How an Antibody Meets the Strand and Helix of an HMA Domain

The surface in question is a strand and its neighbouring helix on an HMA domain-containing protein from Lysobacter. The strand, target Gln44 to Gln48, offers exposed backbone along with Ile45 and Val47. The helix offers the small residues Ala29, Gly30 and Ala33, with the acidic Glu26 nearby. The binder is an antibody Fv with a heavy chain (HC) and a light chain (LC), each numbered sequentially from its first residue. All structures and binding outcomes here are computed, not measured in a laboratory.

Target sequence: MGHLPAPAGSPRSHDMLFDIATLKDEAAAGAIAQAILARDPAAQITVQLANRRVKVQGGELSEDDVLQAISAAGHIAVEAPPHSGEGSTCCGGCGG

Starting design: VH: EVQLQQSGPGLVKPSQTLSLTCAISGDSIDGNGKFPNWIRQSPSRGLEWLGRTRYRGYWLNDYAVSVKSRITINPDTSKNQFSLQLNSVTPEDTAVYYCARGIPRYGGGQLYDYFDVWGQGTMVTVSS VL: QAVVTQPASVSGSPGQSITISCTGTSSDVLRYNYVSWYQQHPGKAPKLIIYEDSKRASGISYRFSGSKSGNTASLTISGLQAEDEANYYCSSYNGEQSFGGGTKVTVL

The two are predicted to dock like this:
């Protein structure tokens, strides 16, 4: 049985996507982002205000931890599929 | 000096995803009050702003209404790059795509950009 | 929908002055929003020439000047030269960034 040890504290390598119906303005965006960052300062957060969607990259939090942080900010999130509306066959700069 | 260098394929089939990358040199993507933008140009639509990303402790993306359901702009601070993904393309998405640096100004309660540095442009053809 | 309109073309002889207009499609758009101007030669990316209505970008000749009165902005090119033959675009904002349709300048 092979094993692939990873460095302790390595950032997570996959994106988490959340749909938040109450993400209506920049104030909501800021509140949600700060609630997540308070628990995970290493996370990179991207808010798509027009689509009411939040992406969380890197950092240490699980999906459930992020959902709890968003709930603490007074919002309810639903996990979005990783490839929802983004096209599933594209890899970085390599094209299709 | 600040330069923007674009990369990505020039041919995409209908219904697939267009994906382009813009690398920034001479400046940091996340830390100086200047915003990455994507703009395209076609004979039928002229110059058309697609969207931008703004760093303010987190990334806030603004998208043009006409493409908001299909567009994703992704900043990548580790590579000092940002990308464009446009899903479900049709031949009407055929255009030269530019990345550009926006310098924001406030007026009338709104945030404007003027675009002082442009990438070289990428011709993207959507055809079967 | 267009936020600003421009004439399709303007021509002039070497040494003359020409003016390109940029008019808001709503009567107040340009009263409250900055205008920037871009020059584009064939096969090249647009290049910023004027920002904030009248400020010249770095390295741009003093022959280029911008102004705005009410809902109309103007780009004036004095001492017209062959290299000024290009397309010129104004840009402003009304909920989104928007560009005019462009004006082809021909030097006769």
């Amino acid at each position: 049985m092979g094993h692939l040890p990873a460095p302790a504290g390595s950032p997570r390598s996959h994106d988490m996507l959340f749909d938040i119906a109450t993400l209506k303005d920049e104030a909501a965006a800021g509140a949600i982002a700060q609630a997540i960052l308070a628990r995970d300062p290493a996370a990179q957060i991207t808010v798509q205000l027009a689509n009411r969607r939040v992406k969380v990259q890197g950092g240490e939090l699980s999906e459930d931890d992020v959902l709890q942080a968003i709930s603490a900010a007074g919002h309810i999130a639903v996990e979005a599929p990783p490839h929802s509306g983004e096209g599933s066959t594209c890899c970085g700069g390599c094209g299709g | 000096e600040v330069q923007l260098q674009q990369s990505g394929p020039g041919l995409v089939k209908p219904s697939q995803t267009l994906s382009l990358t813009c690398a920034i040199s001479g400046d940091s993507i996340d830390g100086n009050g200047k915003f990455p933008n994507w703009i395209r140009q076609s004979p039928s639509r002229g110059l058309e702003w697609l969207g931008r990303t703004r760093y303010r402790g987190y990334w806030l993306n603004d998208y043009a209404v006409s493409v908001k359901s299909r567009i994703t702009i992704n900043p990548d601070t580790s590579k000092n790059q940002f990308s464009l993904q446009l899903n479900s393309v049709t031949p009407e998405d055929t255009a030269v795509y530019y990345c550009a640096r926006g310098i924001p100004r406030y007026g009338g309660g709104q945030l404007y950009d003027y675009f002082d540095v442009w990438g070289q442009g990428t011709m993207v053809t959507v055809s079967s | 929908q267009a936020v600003v309109t421009q004439p399709a073309s303007v021509s002039g002889s070497p040494g003359q002055s020409i003016t390109i207009s940029c008019t808001g499609t709503s009567s107040d758009v340009l009263r409250y929003n900055y205008v920037s101007w871009y020059q584009q030669h064939p096969g090249k990316a647009p290049k910023l020439i004027i920002y904030e209505d009248s400020k010249r970008a770095s390295g741009i000749s003093y022959r280029f000047s911008g102004s705005k009165s009410g809902n109309t902005a103007s780009l004036t090119i004095s001492g017209l030269q062959a290299e000024d033959e290009a397309n010129y675009y104004c840009s402003s904002y009304n909920g989104e960034q928007s560009f005019g349709g462009g004006t082809k300048v021909t030097v006769l």

In the starting model, the second HC binding loop, CDR-H2, does most of the work. HC Arg54 and Arg56 form salt bridges with target Glu26. HC Tyr58 lies over the helix and strand, and its side chain hydrogen-bonds to the backbone of target Gly30. HC Trp59 and Asn61 pair backbone to backbone with the strand, while HC Leu60 packs on target Glu26 and Val47. This design is the first running best. Each candidate below changes the running best of its moment.

Candidate 1. What happens when HC edits G31S/R54L alter one residue in CDR-H1 and one in CDR-H2? The candidate scores far below the running best, which stays. HC Arg54 loses its salt bridge with target Glu26, and Leu54 finds no steady contact. Residue 31 touches nothing before or after. The pose shifts and HC Leu60 gains packing on target Leu49. Probably an uncharged leucine cannot replace arginine beside an acid.

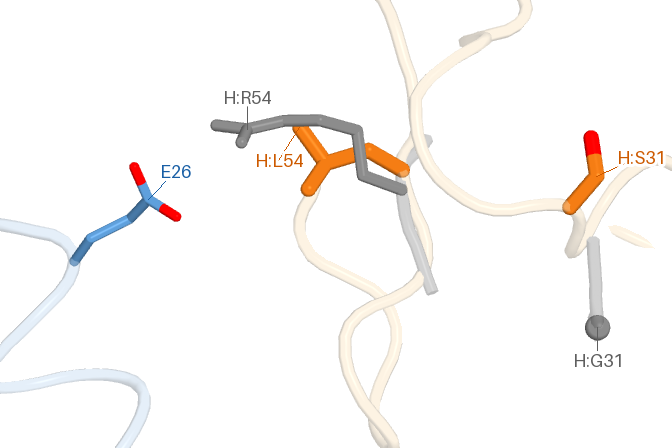
Close-up of HC edits R54L and G31S near target Glu26, with the old side chains gray, the new ones orange and the target blue. Only one of the repeated predictions is pictured each time, with dashes for its possible hydrogen bonds; the discussion ignores those that don't recur across predictions.

Candidate 2. Suppose position 54 becomes aromatic and its neighbour gains a charge, through HC edits R54Y/G57R in CDR-H2. Does binding hold up? The predicted effect is strongly negative, so neither edit is carried forward. Arg54 had its salt bridge with target Glu26, while Gly57 only grazed target Leu37. The model finds no reliable placement for the new pair, so their contacts cannot be read, nor their effects separated.

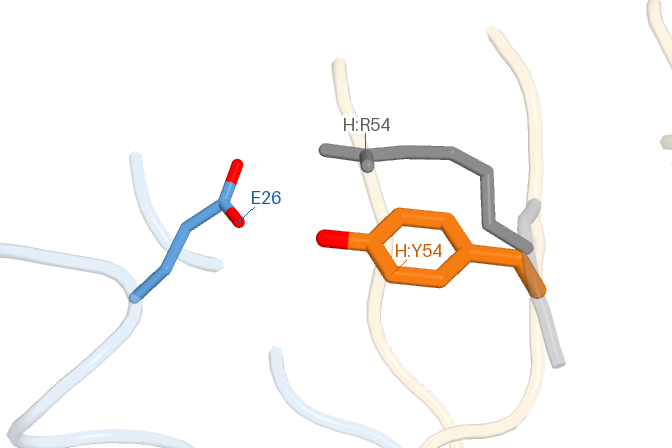
Close-up of HC edit R54Y near target Glu26, with the variant laid onto the earlier design's pose.

Candidate 3. Now R54L returns, this time beside I29V in CDR-H1: how does this HC pair fare? It underperforms the running best in silico, plainly but less severely than candidate 1, and is set aside. Residue 29 has no steady target contact in either form. Leu54 again gives up the salt bridge with target Glu26, and the lost charge pairing is a likely contributor.

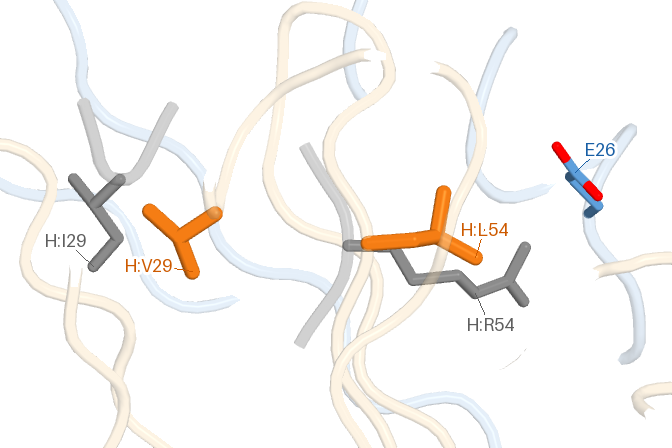
Close-up of HC edits R54L and I29V near target Glu26.

Candidate 4. Can three neighbouring CDR-H2 residues change together, as HC edits R56H/Y58I/W59Q? The calculation strongly disfavors it, and the running best stands. At stake were the Arg56 salt bridge with target Glu26, Tyr58's broad packing and hydrogen bond, and Trp59's packing on target Gln44, Ile45 and Thr46. No trustworthy pose emerges. The loss of two large aromatic rings may matter, but the three edits cannot be told apart.

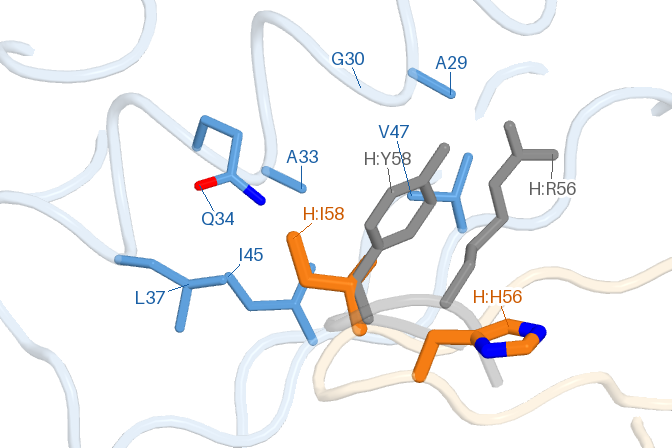
Close-up of HC edits Y58I and R56H by target Ala29, Gly30, Ala33, Gln34, Leu37, Ile45 and Val47, with the variant laid onto the earlier design's pose.

Candidate 5. What if an aromatic hydroxyl is removed at one CDR-H2 position and added nearby, with HC edits Y58F/L60Y? This is expected to be a much weaker binder, and it is dropped. Tyr58 had used its side chain to bond target Gly30's backbone, and Leu60 had packed on target Glu26 and Val47. The new arrangement is not modelled with confidence; tyrosine's extra bulk at 60 may be hard to fit.

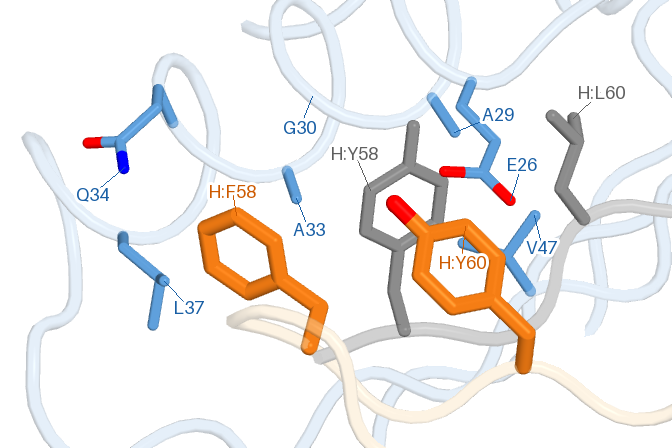
Close-up of HC edits Y58F and L60Y by target Glu26, Ala29, Gly30, Ala33, Gln34, Leu37 and Val47.

Candidate 6. And if Y58F comes instead with G57I, also in HC CDR-H2? The pair scores below the running best, a plain drop, and is not kept. Phe58 still packs on target Ala29, Gly30, Ala33, Ile45 and Val47, but the hydrogen bond to Gly30 is gone, as expected without a hydroxyl. Ile57 merely grazes target Gln34 and Leu37. The pose shifts, and new contacts from HC Leu60 and Lys68 do not rescue the score.

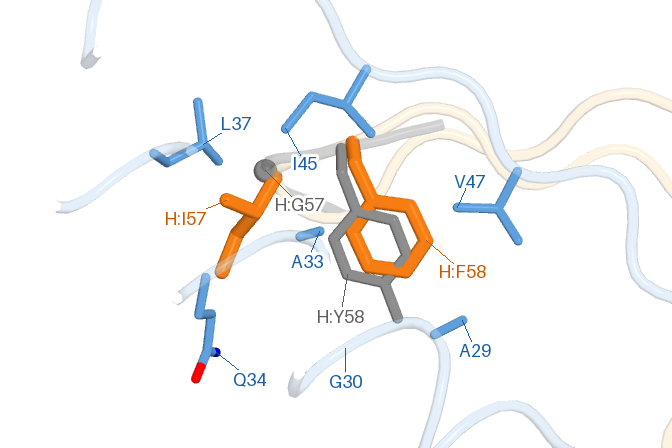
Close-up of HC edits Y58F and G57I by target Ala29, Gly30, Ala33, Gln34, Leu37, Ile45 and Val47.

Candidate 7. Could a positive charge sit at 58 while 54 turns neutral, as in HC edits R54Q/Y58R? The prediction is a far weaker binder, and the running best remains. The original Arg54 paired with target Glu26, and Tyr58 covered a largely nonpolar patch. Neither replacement has a dependable pose. A charged side chain probably suits that patch poorly, although R54Q may share the blame.

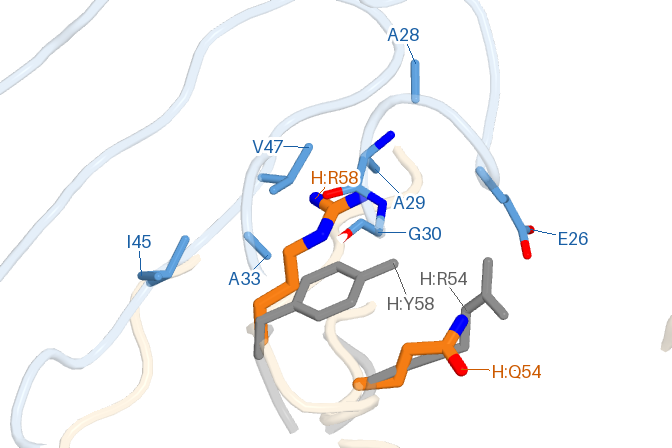
Close-up of HC edits Y58R and R54Q by target Glu26, Ala28, Ala29, Gly30, Ala33, Ile45 and Val47, with the variant laid onto the earlier design's pose.

Candidate 8. What would an acid do at the same spot, with HC edits Y58D/N61S? It falls far short of the running best in silico and goes no further. Tyr58's packing and Asn61's backbone pairing with target Val47 can no longer be modelled reliably. Aspartate is small and charged, so it likely cannot replace the tyrosine ring; the share due to N61S is unknown.

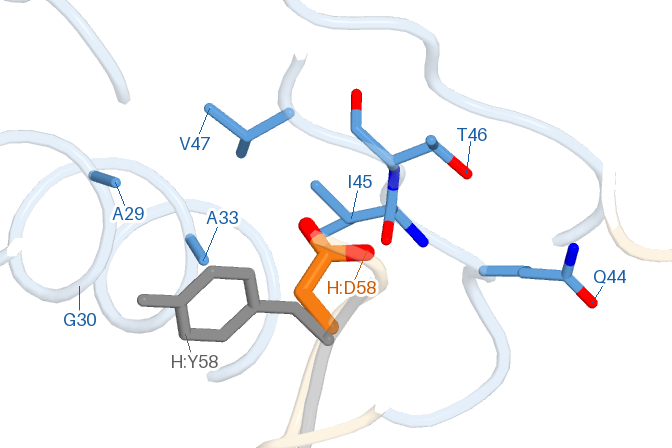
Close-up of HC edit Y58D by target Ala29, Gly30, Ala33, Gln44, Ile45, Thr46 and Val47, with the variant laid onto the earlier design's pose.

Candidate 9. Do residues away from the contact surface matter? Here HC edits P36W/Y106E change CDR-H1 and CDR-H3. This candidate outperforms the running best in silico and replaces it, so both edits are carried forward. Neither position has a steady target contact before or after. The pose shifts and HC Leu60 adds packing on target Leu49, but the contacts do not show how the edits bring the gain.

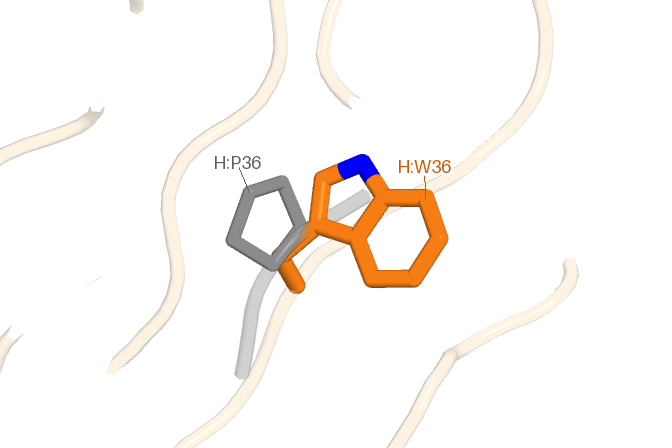
Close-up of HC edit P36W, with no target residue close enough to be drawn.

Candidate 10. On the new running best, can three adjacent CDR-H2 residues take related side chains, as HC edits W59F/L60I/N61Q? The predicted effect is negative, and large; the edits are discarded. Phe59 keeps Trp59's listed contacts. Ile60 loses target Val47, while Gln61 gains target Thr46 but loses its backbone bond to target Leu49. HC Thr77 even gains a bond to target Gln44. These modest changes do not fully explain so steep a fall.

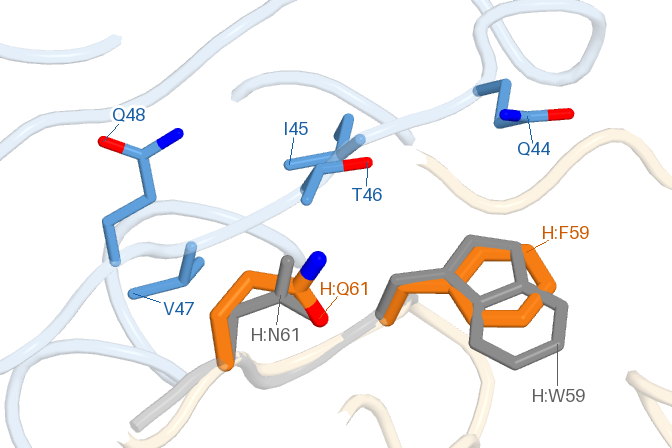
Close-up of HC edits W59F and N61Q by target Gln44, Ile45, Thr46, Val47 and Gln48.

Candidate 11. What follows from a ring at 57 and a polar side chain at 60, with HC edits G57Y/L60N? The calculation disfavors the pair heavily, and the running best holds. Tyr57 only grazes target Leu37, as Gly57 did. Leu60 had packed on target Glu26, Val47 and Leu49; Asn60 just brushes Val47, plausibly because it is more polar. HC Tyr58 also loses its bond to target Gly30.

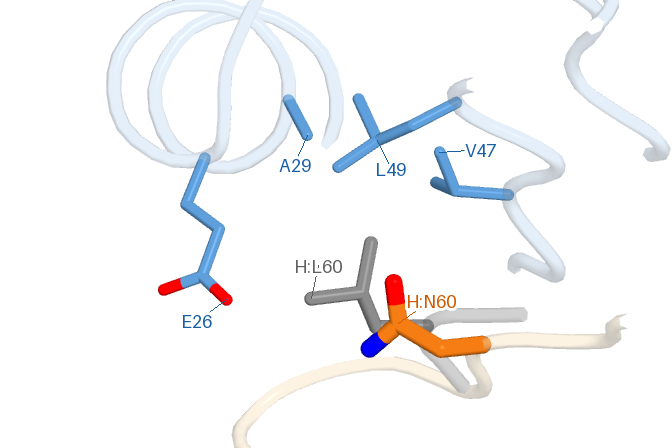
Close-up of HC edit L60N by target Glu26, Ala29, Val47 and Leu49.

Candidate 12. How does the design respond when HC edits F35T/R56Q/G107H touch CDR-H1, CDR-H2 and CDR-H3 at once? It scores above the running best and takes its place, with all three edits carried forward. Gln56 exchanges Arg56's salt bridge with target Glu26 for a hydrogen bond, while residues 35 and 107 have no steady contact in either form. The contacts do not explain the gain, and no single edit can claim it.

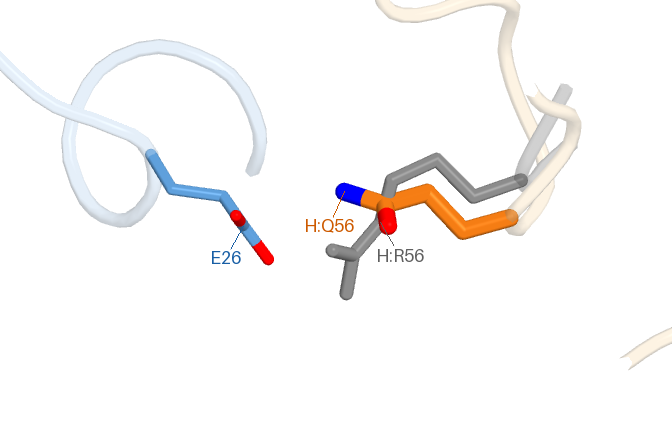
Close-up of HC edit R56Q near target Glu26.

Candidate 13. Would histidine at 54, phenylalanine at 58 and alanine at 61 serve this newer background, as HC edits R54H/Y58F/N61A? They are expected to give a much weaker binder and are rejected. His54 has no steady contact where Arg54 bridged target Glu26. Phe58 loses the Gly30 bond and its packing on target Ile45. Ala61 keeps the listed contacts of Asn61, so the visible losses lie at 54 and 58.

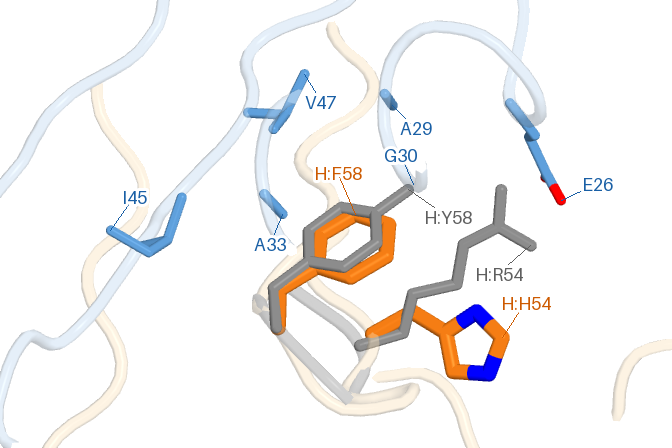
Close-up of HC edits Y58F and R54H by target Glu26, Ala29, Gly30, Ala33, Ile45 and Val47.

Candidate 14. What if 58 loses its hydroxyl while 60 and 61 become small and polar, through HC edits Y58F/L60T/N61S? The candidate sits far below the running best in predicted binding, so nothing changes. Phe58 keeps the packing but not the Gly30 bond. Thr60 retains only target Leu49, and Ser61 no longer packs on target Gln48. The pose shifts, and HC Trp59 and Asn74 lose contacts too. Reduced side-chain bulk at 60 is one plausible factor.

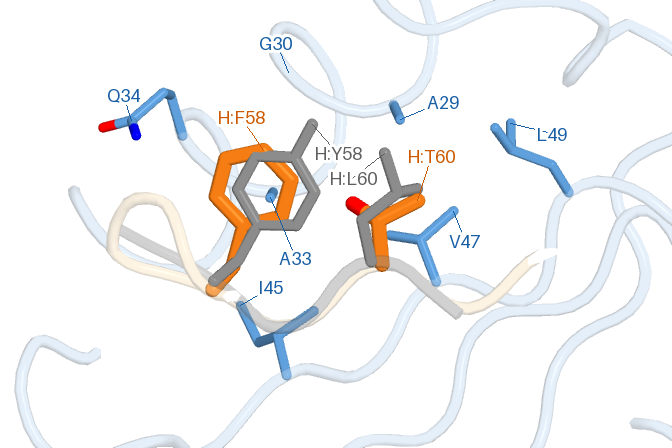
Close-up of HC edits Y58F and L60T by target Ala29, Gly30, Ala33, Gln34, Ile45, Val47 and Leu49.

Candidate 15. Can the positive charge move from one CDR-H2 position to another, with HC edits R54L/Q56R and LC edit N33G in CDR-L1? The calculation rates it about level with the running best, which is kept. Leu54 loses the salt bridge with target Glu26, while Arg56 forms one. The two changes may offset each other. LC residue 33 has no steady contact in either form.

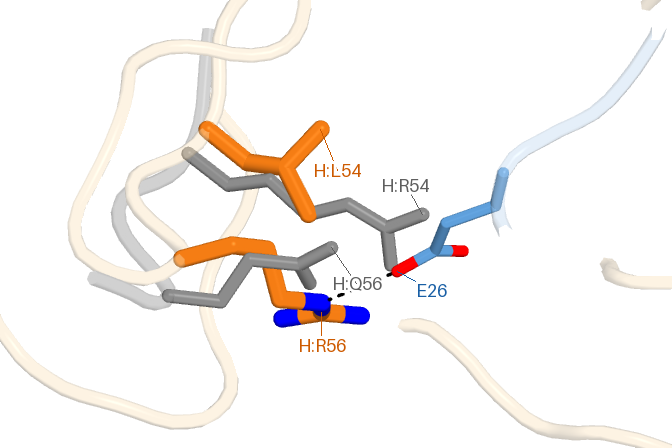
Close-up of HC edits Q56R and R54L near target Glu26.

Candidate 16. Finally, what do HC edits Q56H/N61L/Q110N do across CDR-H2 and CDR-H3? The predicted effect is negative by a wide margin, and the running best survives. His56 loses Gln56's bond to target Glu26. Leu61 keeps its backbone pairing and adds packing on target Thr46, and residue 110 touches nothing steadily. Contacts by HC Trp59, Thr72 and Asn74 also disappear, but the cause cannot be assigned to one edit.

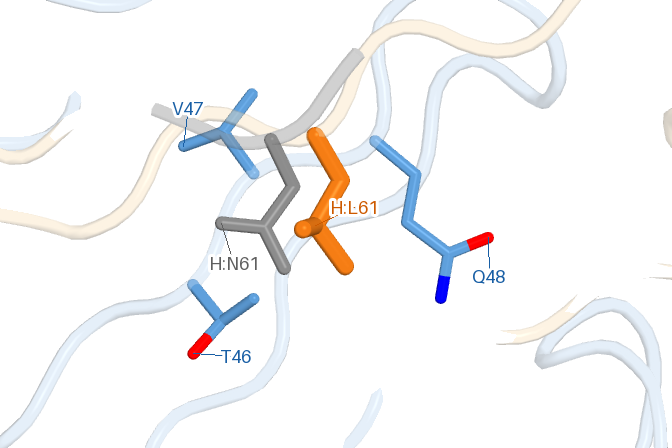
Close-up of HC edit N61L by target Thr46, Val47 and Gln48.

The overall best is candidate 12, which carries HC edits P36W/Y106E and F35T/R56Q/G107H. It is predicted to be a far stronger binder than the starting design.

Final design: VH: EVQLQQSGPGLVKPSQTLSLTCAISGDSIDGNGKTWNWIRQSPSRGLEWLGRTRYQGYWLNDYAVSVKSRITINPDTSKNQFSLQLNSVTPEDTAVYYCARGIPREHGGQLYDYFDVWGQGTMVTVSS VL: QAVVTQPASVSGSPGQSITISCTGTSSDVLRYNYVSWYQQHPGKAPKLIIYEDSKRASGISYRFSGSKSGNTASLTISGLQAEDEANYYCSSYNGEQSFGGGTKVTVL

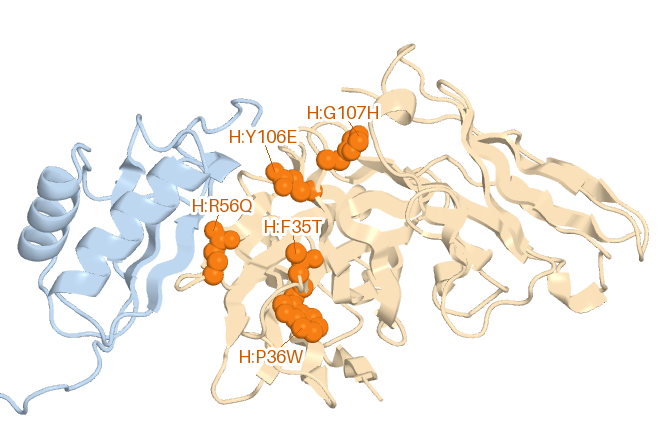
The whole final complex, with the target pale blue, the binder pale orange and the side chains that differ from the start shown as orange spheres.

What does this target want from a binder? The predictions favor a CDR-H2 that pairs with the target strand while its side chains reach the helix. Near target Glu26, they favor a positive charge at HC 54 or 56. Arginine at 54 works with either arginine or glutamine at 56, and leucine at 54 is tolerated only in the candidate that restores Arg56 from glutamine. Histidine at either position accompanies a large loss, always alongside other edits.

At HC 58, tyrosine is favored: a broad ring for the nonpolar patch and a hydroxyl for target Gly30's backbone. Phenylalanine falls short in all four candidates that carry it, even where packing survives; isoleucine, arginine and aspartate fare badly too. The predictions also favor keeping Trp59, Leu60, Asn61 and the small Gly57. Every candidate that changes one of them scores lower, though always with companion edits, so the cost of each change is uncertain.

Both improvements include edits at positions without steady target contact, so residues away from the interface deserve attention even when the contacts cannot explain their effect. The main things to avoid are leaving target Glu26 without a positively charged partner, placing charge at HC 58, and trading Leu60 for a small polar side chain.